Researcher: The target is a carboxymuconolactone decarboxylase-like domain-containing protein from Pseudomonadota.

Target sequence: MNKRELGEQRLKDVLGEKALEIINQRLGAISPDFANYIVEFTYGELYARRGLTDKSKELAAVTSLLAQHIFGLPLRSHFIGMINVGWQKEEIIELLIFLMNYLGAPTIVEAFVVLAETLKEAID

Starting minibinder: MSEEFLRRVERDKGPRAVALFLAINGDAEGYLRVKAQADDEDAEKIDLIWPLFFDDDGNYLMKR

Backbone model:
Amino acid sequence: MNKRELGEQRLKDVLGEKALEIINQRLGAISPDFANYIVEFTYGELYARRGLTDKSKELAAVTSLLAQHIFGLPLRSHFIGMINVGWQKEEIIELLIFLMNYLGAPTIVEAFVVLAETLKEAID
Amino acid sequence: MSEEFLRRVERDKGPRAVALFLAINGDAEGYLRVKAQADDEDAEKIDLIWPLFFDDDGNYLMKR
């Protein structure tokens, strides 16, 4: 399996088929090279490394995005990623509660809004 | 949680933060009161958070 094929498979496994379509269509329209970088490096190399479980990678990704105040599509995608790699909804809620001590209440309020929106859309 | 604490939270962080603190403590009645007093935008977001913590009857989902 070449780097592109592995990256597409890992991206689908973690974020789902719809996320791959969005990256190829939206980022690919703006910068094909950057879209390829996401697929081949991020997912084909970083997510293919075995030093962390997928659950641990998603924990790190979501926590890092929140610390940077990134609440858009990247956060929504990685909340979905947490579910796909085996996080229970209750565990995600507990993580956000715990993070209040480090990231502050306003940040975590917004994180809860995004989580609620994400889960509502996924159910529908 | 004291009335004074919640007033400080609302002043400094807003009604969404008050609602979240009430939800973490399982206080469905307090949550609904904060929603009822919030403007439309805040009430909408407060409503979105409700199902993460409470069922349709107001029972708390995060019990140990």
């Amino acid at each position: 399996m070449n780097k592109r094929e592995l990256g597409e498979q890992r991206l689908k496994d973690v974020l789902g088929e719809k996320a791959l379509e969005i990256i190829n269509q939206r980022l690919g329209a703006i910068s094909p090279d950057f879209a390829n970088y996401i697929v081949e490096f991020t997912y084909g190399e970083l997510y293919a490394r075995r030093g962390l479980t997928d659950k641990s990678k998603e924990l790190a990704a979501v926590t890092s995005l929140l610390a940077q105040h990134i609440f858009g599509l990247p956060l929504r995608s990685h909340f979905i990623g947490m579910i796909n790699v085996g996080w229970q909804k209750e565990e995600i809620i507990e993580l956000l509660i715990f993070l209040m001590n480090y990231l502050g209440a306003p940040t975590i309020v917004e994180a809860f809004v995004v989580l609620a929106e994400t889960l509502k859309e996924a159910i529908d | 949680m004291s009335e004074e604490f919640l007033r400080r939270v609302e002043r400094d962080k807003g009604p969404r933060a008050v609602a979240l603190f009430l939800a973490i403590n399982g206080d469905a009645e307090g949550y609904l009161r904060v929603k009822a007093q919030a403007d439309d935008e805040d009430a909408e977001k407060i409503d979105l958070i409700w199902p993460l913590f409470f069922d349709d009857d107001g029972n708390y989902l995060m019990k140990r």

Modeller: Every structure and binding effect here is computed, not measured.

Researcher: Binder Leu20, on helix 2, touches target Ile108, Val109 and Phe112; Leu52, on helix 4, touches target Ile93, Phe112, Leu115 and Ala116. Does L20M+L52R improve complementarity?

Modeller: No, predicted binding worsens sharply, and no reliable pose emerges. Arginine probably suits that hydrophobic patch poorly, though either edit could be responsible.

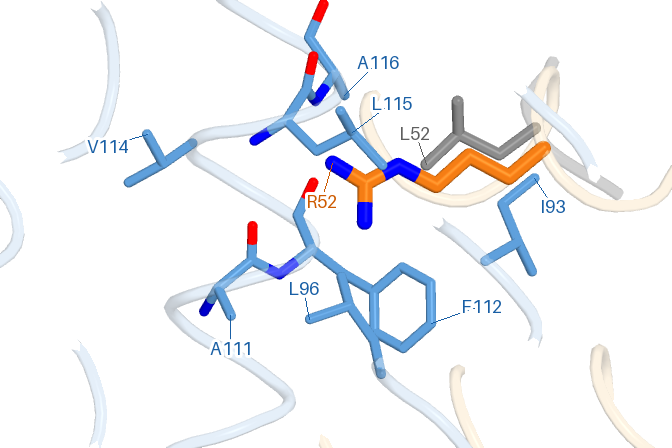
L52R overlaid on the earlier pose, with the old side chain gray, the new orange, and target residues including Ile93, Phe112 and Leu115 blue. The close-ups each come from a single predicted structure, whose polar contacts are dashed; only those that persist from model to model count as bonds in the text.

Researcher: Binder Ala17 grazes target Val109, and loop residue Met62 lies against target Glu90, Ile93 and Glu94. Does A17G+M62Q compromise binding?

Modeller: Yes, severely, in the prediction. Gln62 hydrogen-bonds to target Glu94 and the Glu90 backbone, but binder Leu20 and Ile49 lose some packing. Glycine may destabilize helix 2.

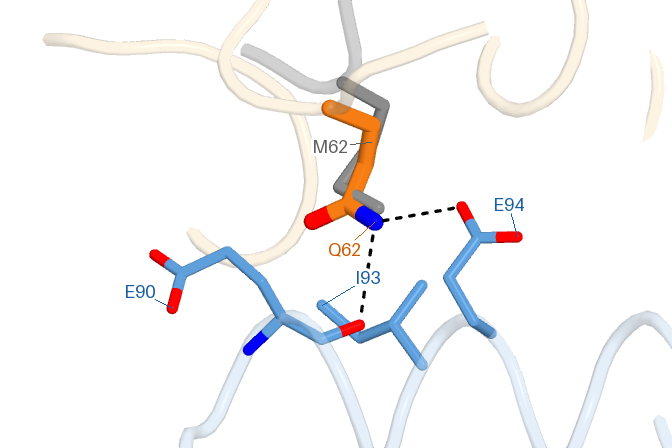
M62Q beside target Glu90, Ile93 and Glu94.

Researcher: Binder Lys13, on helix 1, touches target Pro106, while Leu52 occupies the hydrophobic patch. What's the likely effect of K13R+L52N?

Modeller: A large predicted loss, with no dependable pose. Small, polar asparagine probably cannot replace leucine's packing.

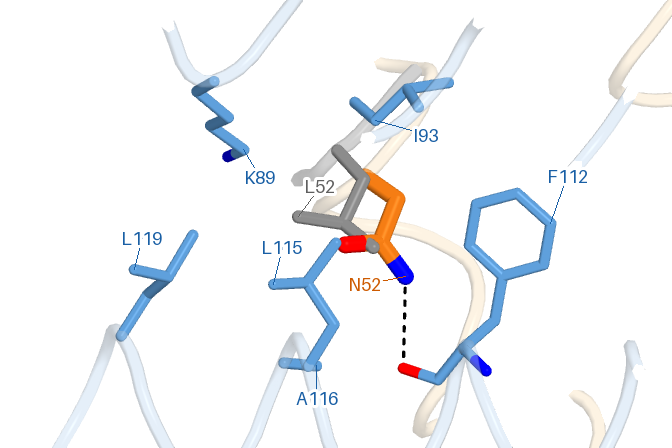
L52N beside target Ile93, Phe112 and Leu115.

Researcher: Binder Arg16 touches target Val109, and Phe53 meets target Ile93 and Phe112. Is the R16A+F53W candidate a better binder than the running best?

Modeller: No, they're predicted to be on par, so neither edit is kept. Trp53 also reaches target Ile97, but binder Phe21 loses target Ala105, perhaps offsetting that.

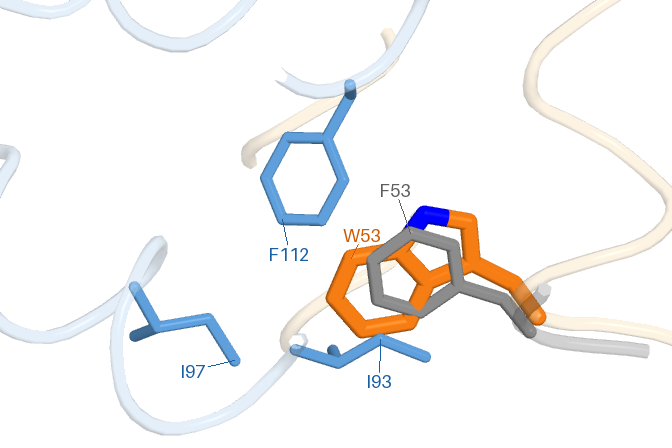
F53W with target Ile93, Ile97 and Phe112.

Researcher: Binder Leu20 rests against target Ile108, Val109 and Phe112; loop residue Arg64 has no steady contact. Does L20E+R64Y improve the fit?

Modeller: No, modelled binding is far worse, and the pose is uncertain. Burying glutamate among hydrophobic side chains is the likely cost.

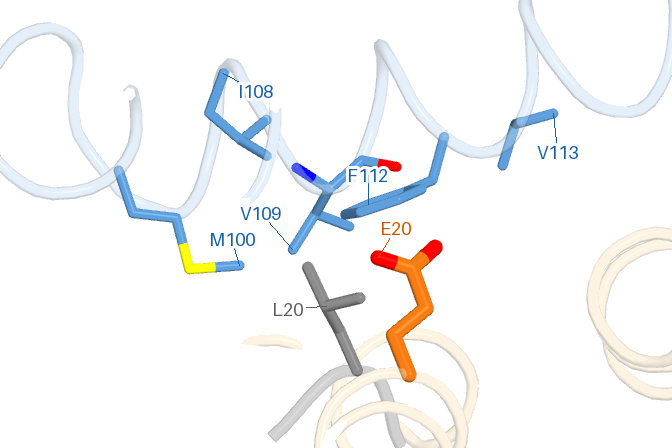
L20E with target Ile108, Val109 and Phe112.

Researcher: Binder Arg16 meets target Val109, and Ile49 meets target Phe112 and Val113. Does R16D+I49W compromise binding?

Modeller: Yes, predicted binding weakens. Asp16 leaves the target, while Trp49 keeps isoleucine's partners. Its bulk may shift the binder, whose Leu20, Phe21 and Lys45 lose packing despite new contacts elsewhere.

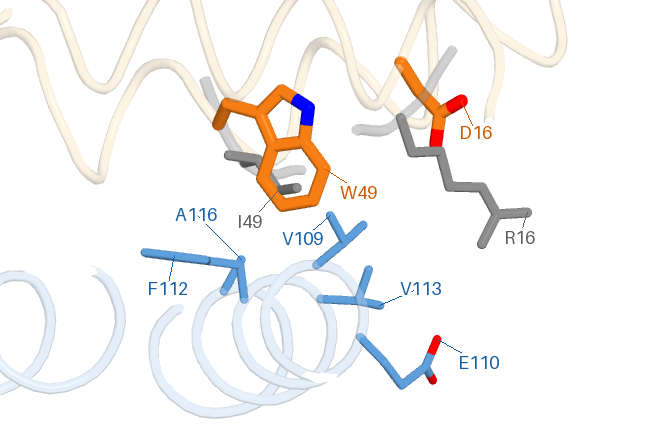
R16D+I49W near target Val109, Phe112 and Val113.

Researcher: Binder Ile24 touches target Ile97 and Met100, and Leu48 touches target Glu117. What should I expect from I24P+L48V?

Modeller: A large predicted loss, without a trustworthy pose. Proline lacks the backbone hydrogen-bond donor and probably disrupts helix 2.

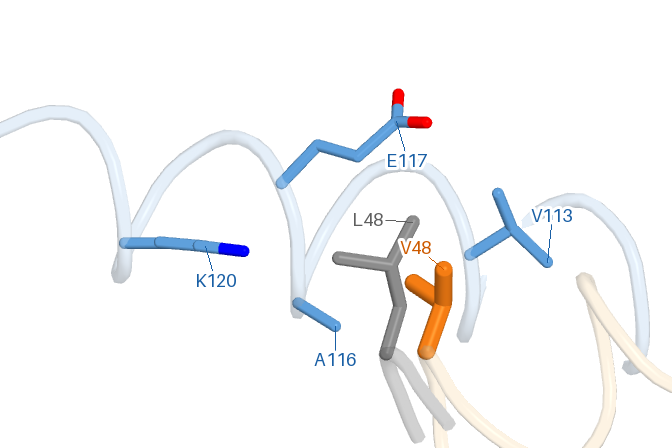
L48V near target Val113, Ala116 and Glu117.

Researcher: Binder Phe21 covers target Met100 and Ala105, and Phe53 covers target Ile93 and Phe112. Does F21M+F53H make a better binder?

Modeller: No, it's predicted to be poorer. Met21 only brushes target Met100, and His53 keeps only target Phe112. Both sites seem to prefer large, nonpolar rings.

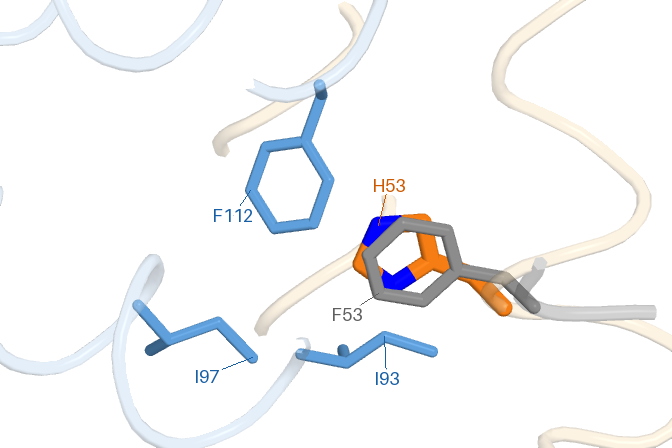
F53H beside target Ile93, Ile97 and Phe112.

Researcher: Binder Lys45 touches target Val113 and forms a salt bridge with Glu117; binder Leu52 sits in its patch. Does K45R+L52I improve complementarity?

Modeller: No, computed binding worsens. Arg45 pairs with target Glu110 instead, and binder Leu48 and Met62 lose some packing. Ile52 keeps leucine's partners, though its branching near the backbone may fit less well.

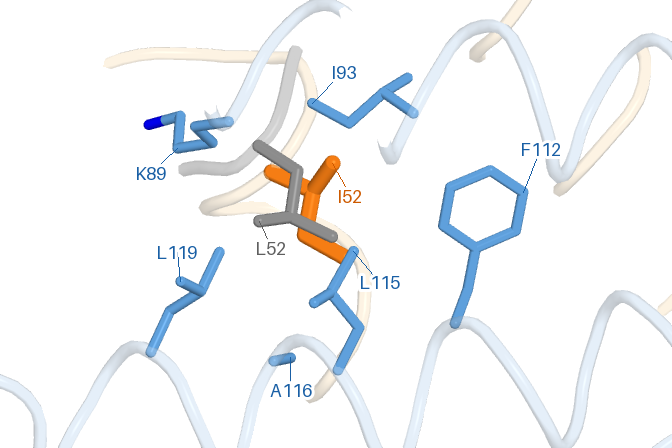
L52I among target Ile93, Phe112, Leu115 and Ala116.

Researcher: Binder Lys13 touches target Pro106, and Phe21 touches target Met100 and Ala105. Does K13E+F21Y compromise binding?

Modeller: No, it's a predicted improvement and becomes the running best. Both positions keep their partners, so the contacts don't explain the gain.

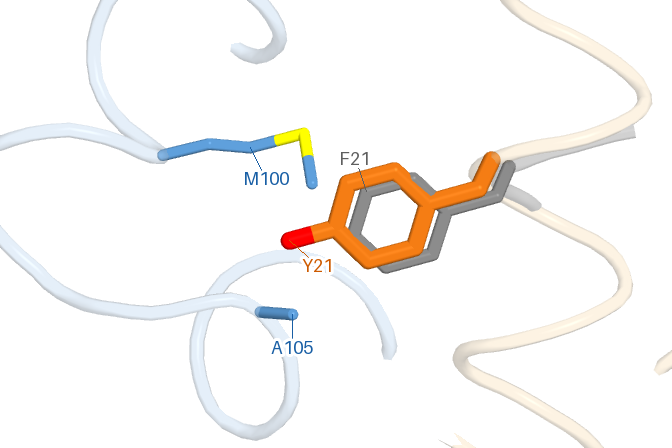
F21Y beside target Met100 and Ala105.

Researcher: Binder Ala17 now grazes target Ala105 and Val109, while Ile24 meets target Ile97 and Met100. What's the likely effect of A17S+I24V?

Modeller: A predicted gain, and both edits carry forward. Ser17 also brushes target Pro106, and Val24 keeps only target Ile97. Binder Arg16 gains a salt bridge to target Glu110 as binder Lys45 loses its own. The helices may settle more favorably.

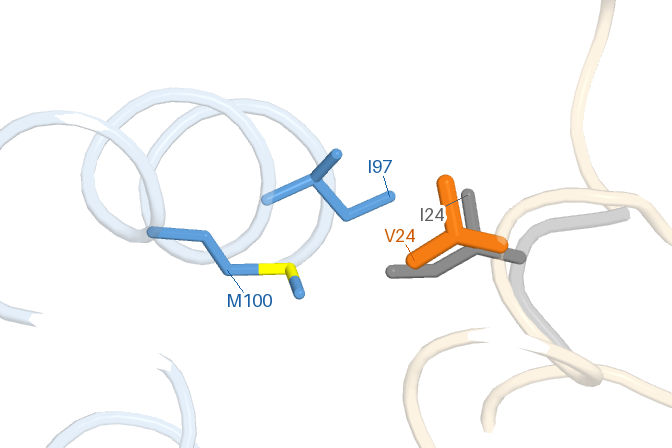
I24V beside target Ile97 and Met100.

Researcher: Binder Tyr21 covers target Met100 and Ala105, and Leu52 retains its patch. Does the Y21I+L52I candidate beat the running best?

Modeller: No, it's modelled as poorer. Ile21 scarcely reaches target Met100, and Ile52 loses target Leu115. Isoleucine's shape may leave gaps at both sites.

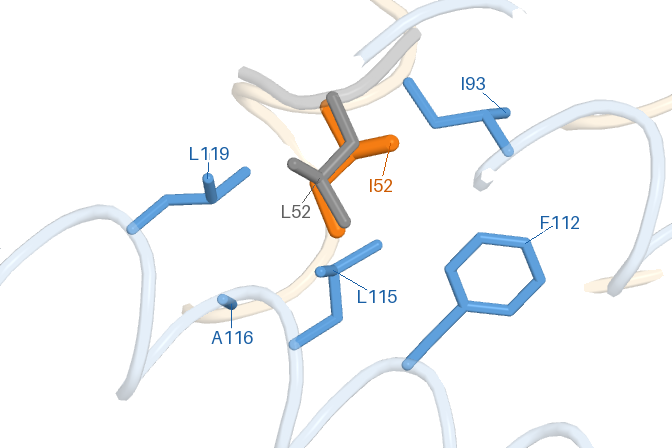
L52I with target Ile93, Phe112 and Leu115.

Researcher: Binder Glu13 touches target Pro106, and Met62 touches target Glu90, Ile93 and Glu94. Does E13D+M62F improve the fit?

Modeller: No, predicted binding is about the same, and the running best stays. Contacts persist, plausibly because one position remains acidic and the other hydrophobic.

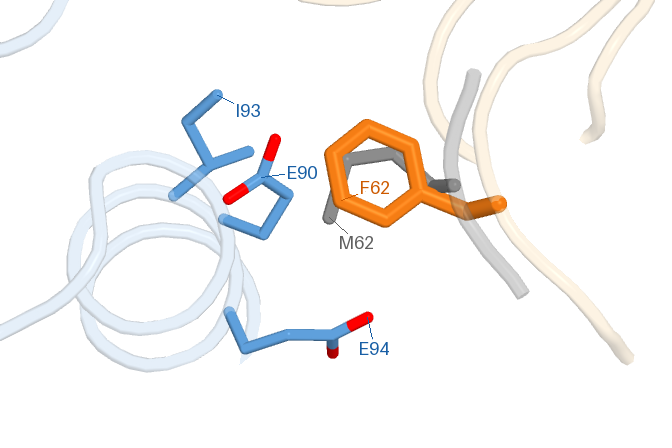
M62F beside target Glu90, Ile93 and Glu94.

Researcher: Binder Glu13 meets target Pro106, and Lys45 now meets only target Val113. Does E13R+K45Y compromise binding?

Modeller: Yes, in the prediction, although Arg13 keeps its partner and Tyr45 adds target Val109 and Glu110. Losing lysine's charge near target glutamates may hurt, as may the charge reversal at binder position 13.

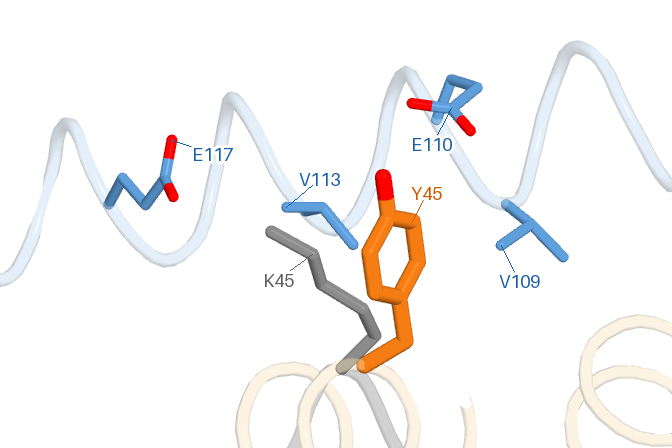
K45Y near target Val109, Glu110, Val113 and Glu117.

Researcher: Binder Leu22 has no steady contact, while Met62 lies across target Glu90, Ile93 and Glu94. What is L22A+M62L likely to do?

Modeller: No real change is predicted, so neither edit stays. Leu62 touches only target Ile93, suggesting that this hydrophobic contact suffices.

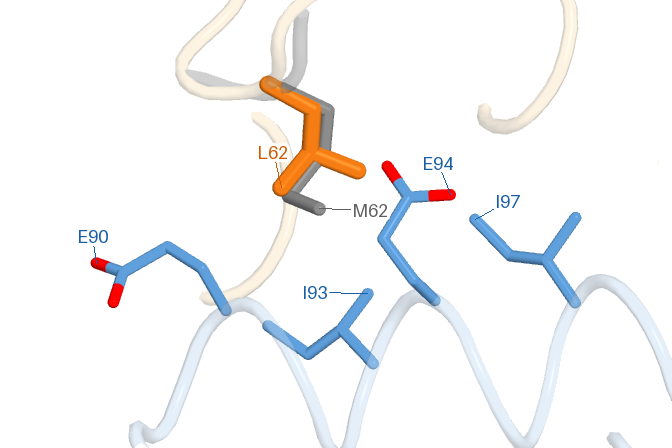
M62L near target Glu90, Ile93 and Glu94.

Researcher: Binder Glu13 touches target Pro106, and Leu52 touches target Ile93, Phe112, Leu115 and Ala116. Is the E13D+L52F candidate a better binder?

Modeller: No, it's computed to match the running best, which stands. Phe52 adds target Lys89 and Leu119, but binder Phe53 loses target Ile93. The ring may fit at its neighbor's expense.

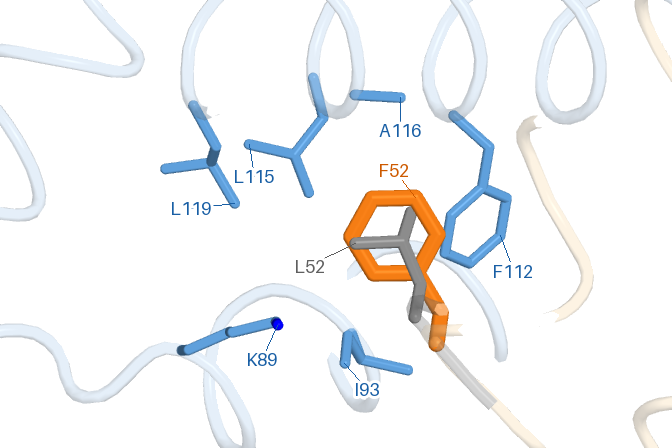
L52F among target Lys89, Ile93, Phe112 and Leu119.

Researcher: Binder Val24 rests on target Ile97, and Leu52 fills that same patch. Does V24A+L52A improve complementarity?

Modeller: No, predicted binding falls steeply. Ala24 only skims target Ile97 and Met100, and Ala52 loses target Leu115 and Ala116. Methyl groups are probably too small to cover this surface.

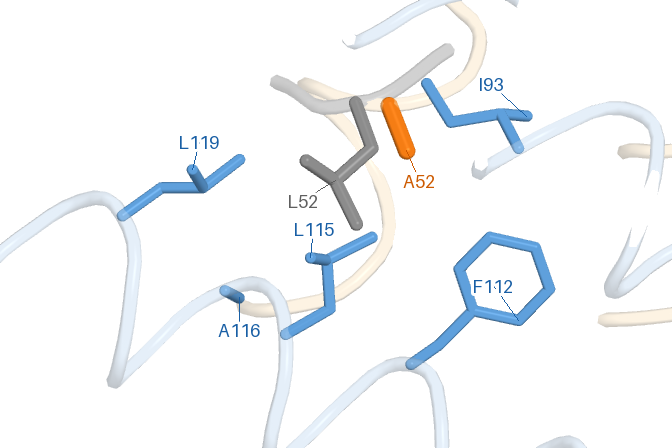
L52A with target Ile93, Phe112, Leu115 and Ala116.

Researcher: Binder Arg16 touches target Val109 and pairs with Glu110; binder Ile46, on helix 4, has no steady contact. Does R16A+I46M compromise binding?

Modeller: No, predicted binding improves, and both edits are kept. Ala16 retains target Val109, binder Lys45 takes over the salt bridge, and Met46 makes no lasting contact. That exchange may help, but neither edit is isolated, and R16A+F53W brings no predicted gain.

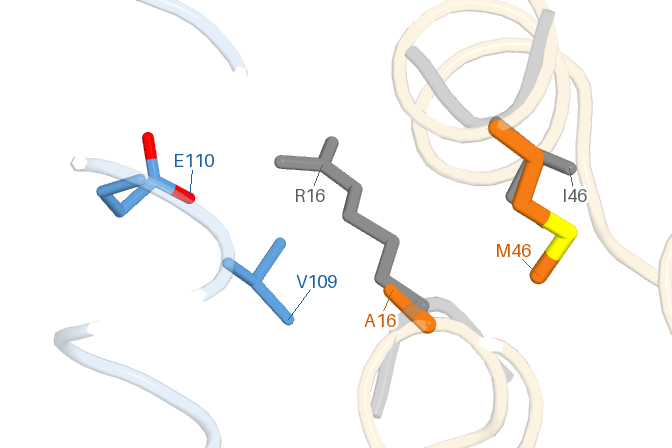
R16A+I46M with target Val109 and Glu110.

Researcher: Which design is best overall?

Modeller: The one carrying K13E+R16A+A17S+F21Y+I24V+I46M, predicted to bind far better than the start, with a confidently modelled interface.

Its sequence: MSEEFLRRVERDEGPASVALYLAVNGDAEGYLRVKAQADDEDAEKMDLIWPLFFDDDGNYLMKR

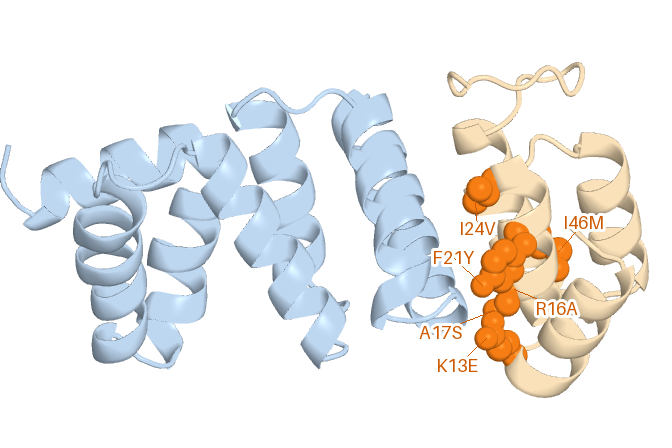
The final complex, target pale blue and binder pale orange, with side chains that differ from the start as orange spheres.

Researcher: What does this target want from a binder?

Modeller: The predictions favor hydrophobic coverage of target Ile93, Ile97, Met100, Val109 and Phe112. Binder helix 2 supplies leucine at 20, an aromatic at 21 and valine or isoleucine at 24. Helix 4 supplies isoleucine at 49, leucine or phenylalanine at 52 and a large aromatic at 53.

At the binder's edges, they favor an acidic residue at 13, lysine at 45 near target Glu110, and a hydrophobic residue at 62. They disfavor charge at 20 or 52, polar or tiny replacements for Leu52, and glycine or proline in helix 2. Because the edits come in pairs, each single-position preference remains an inference.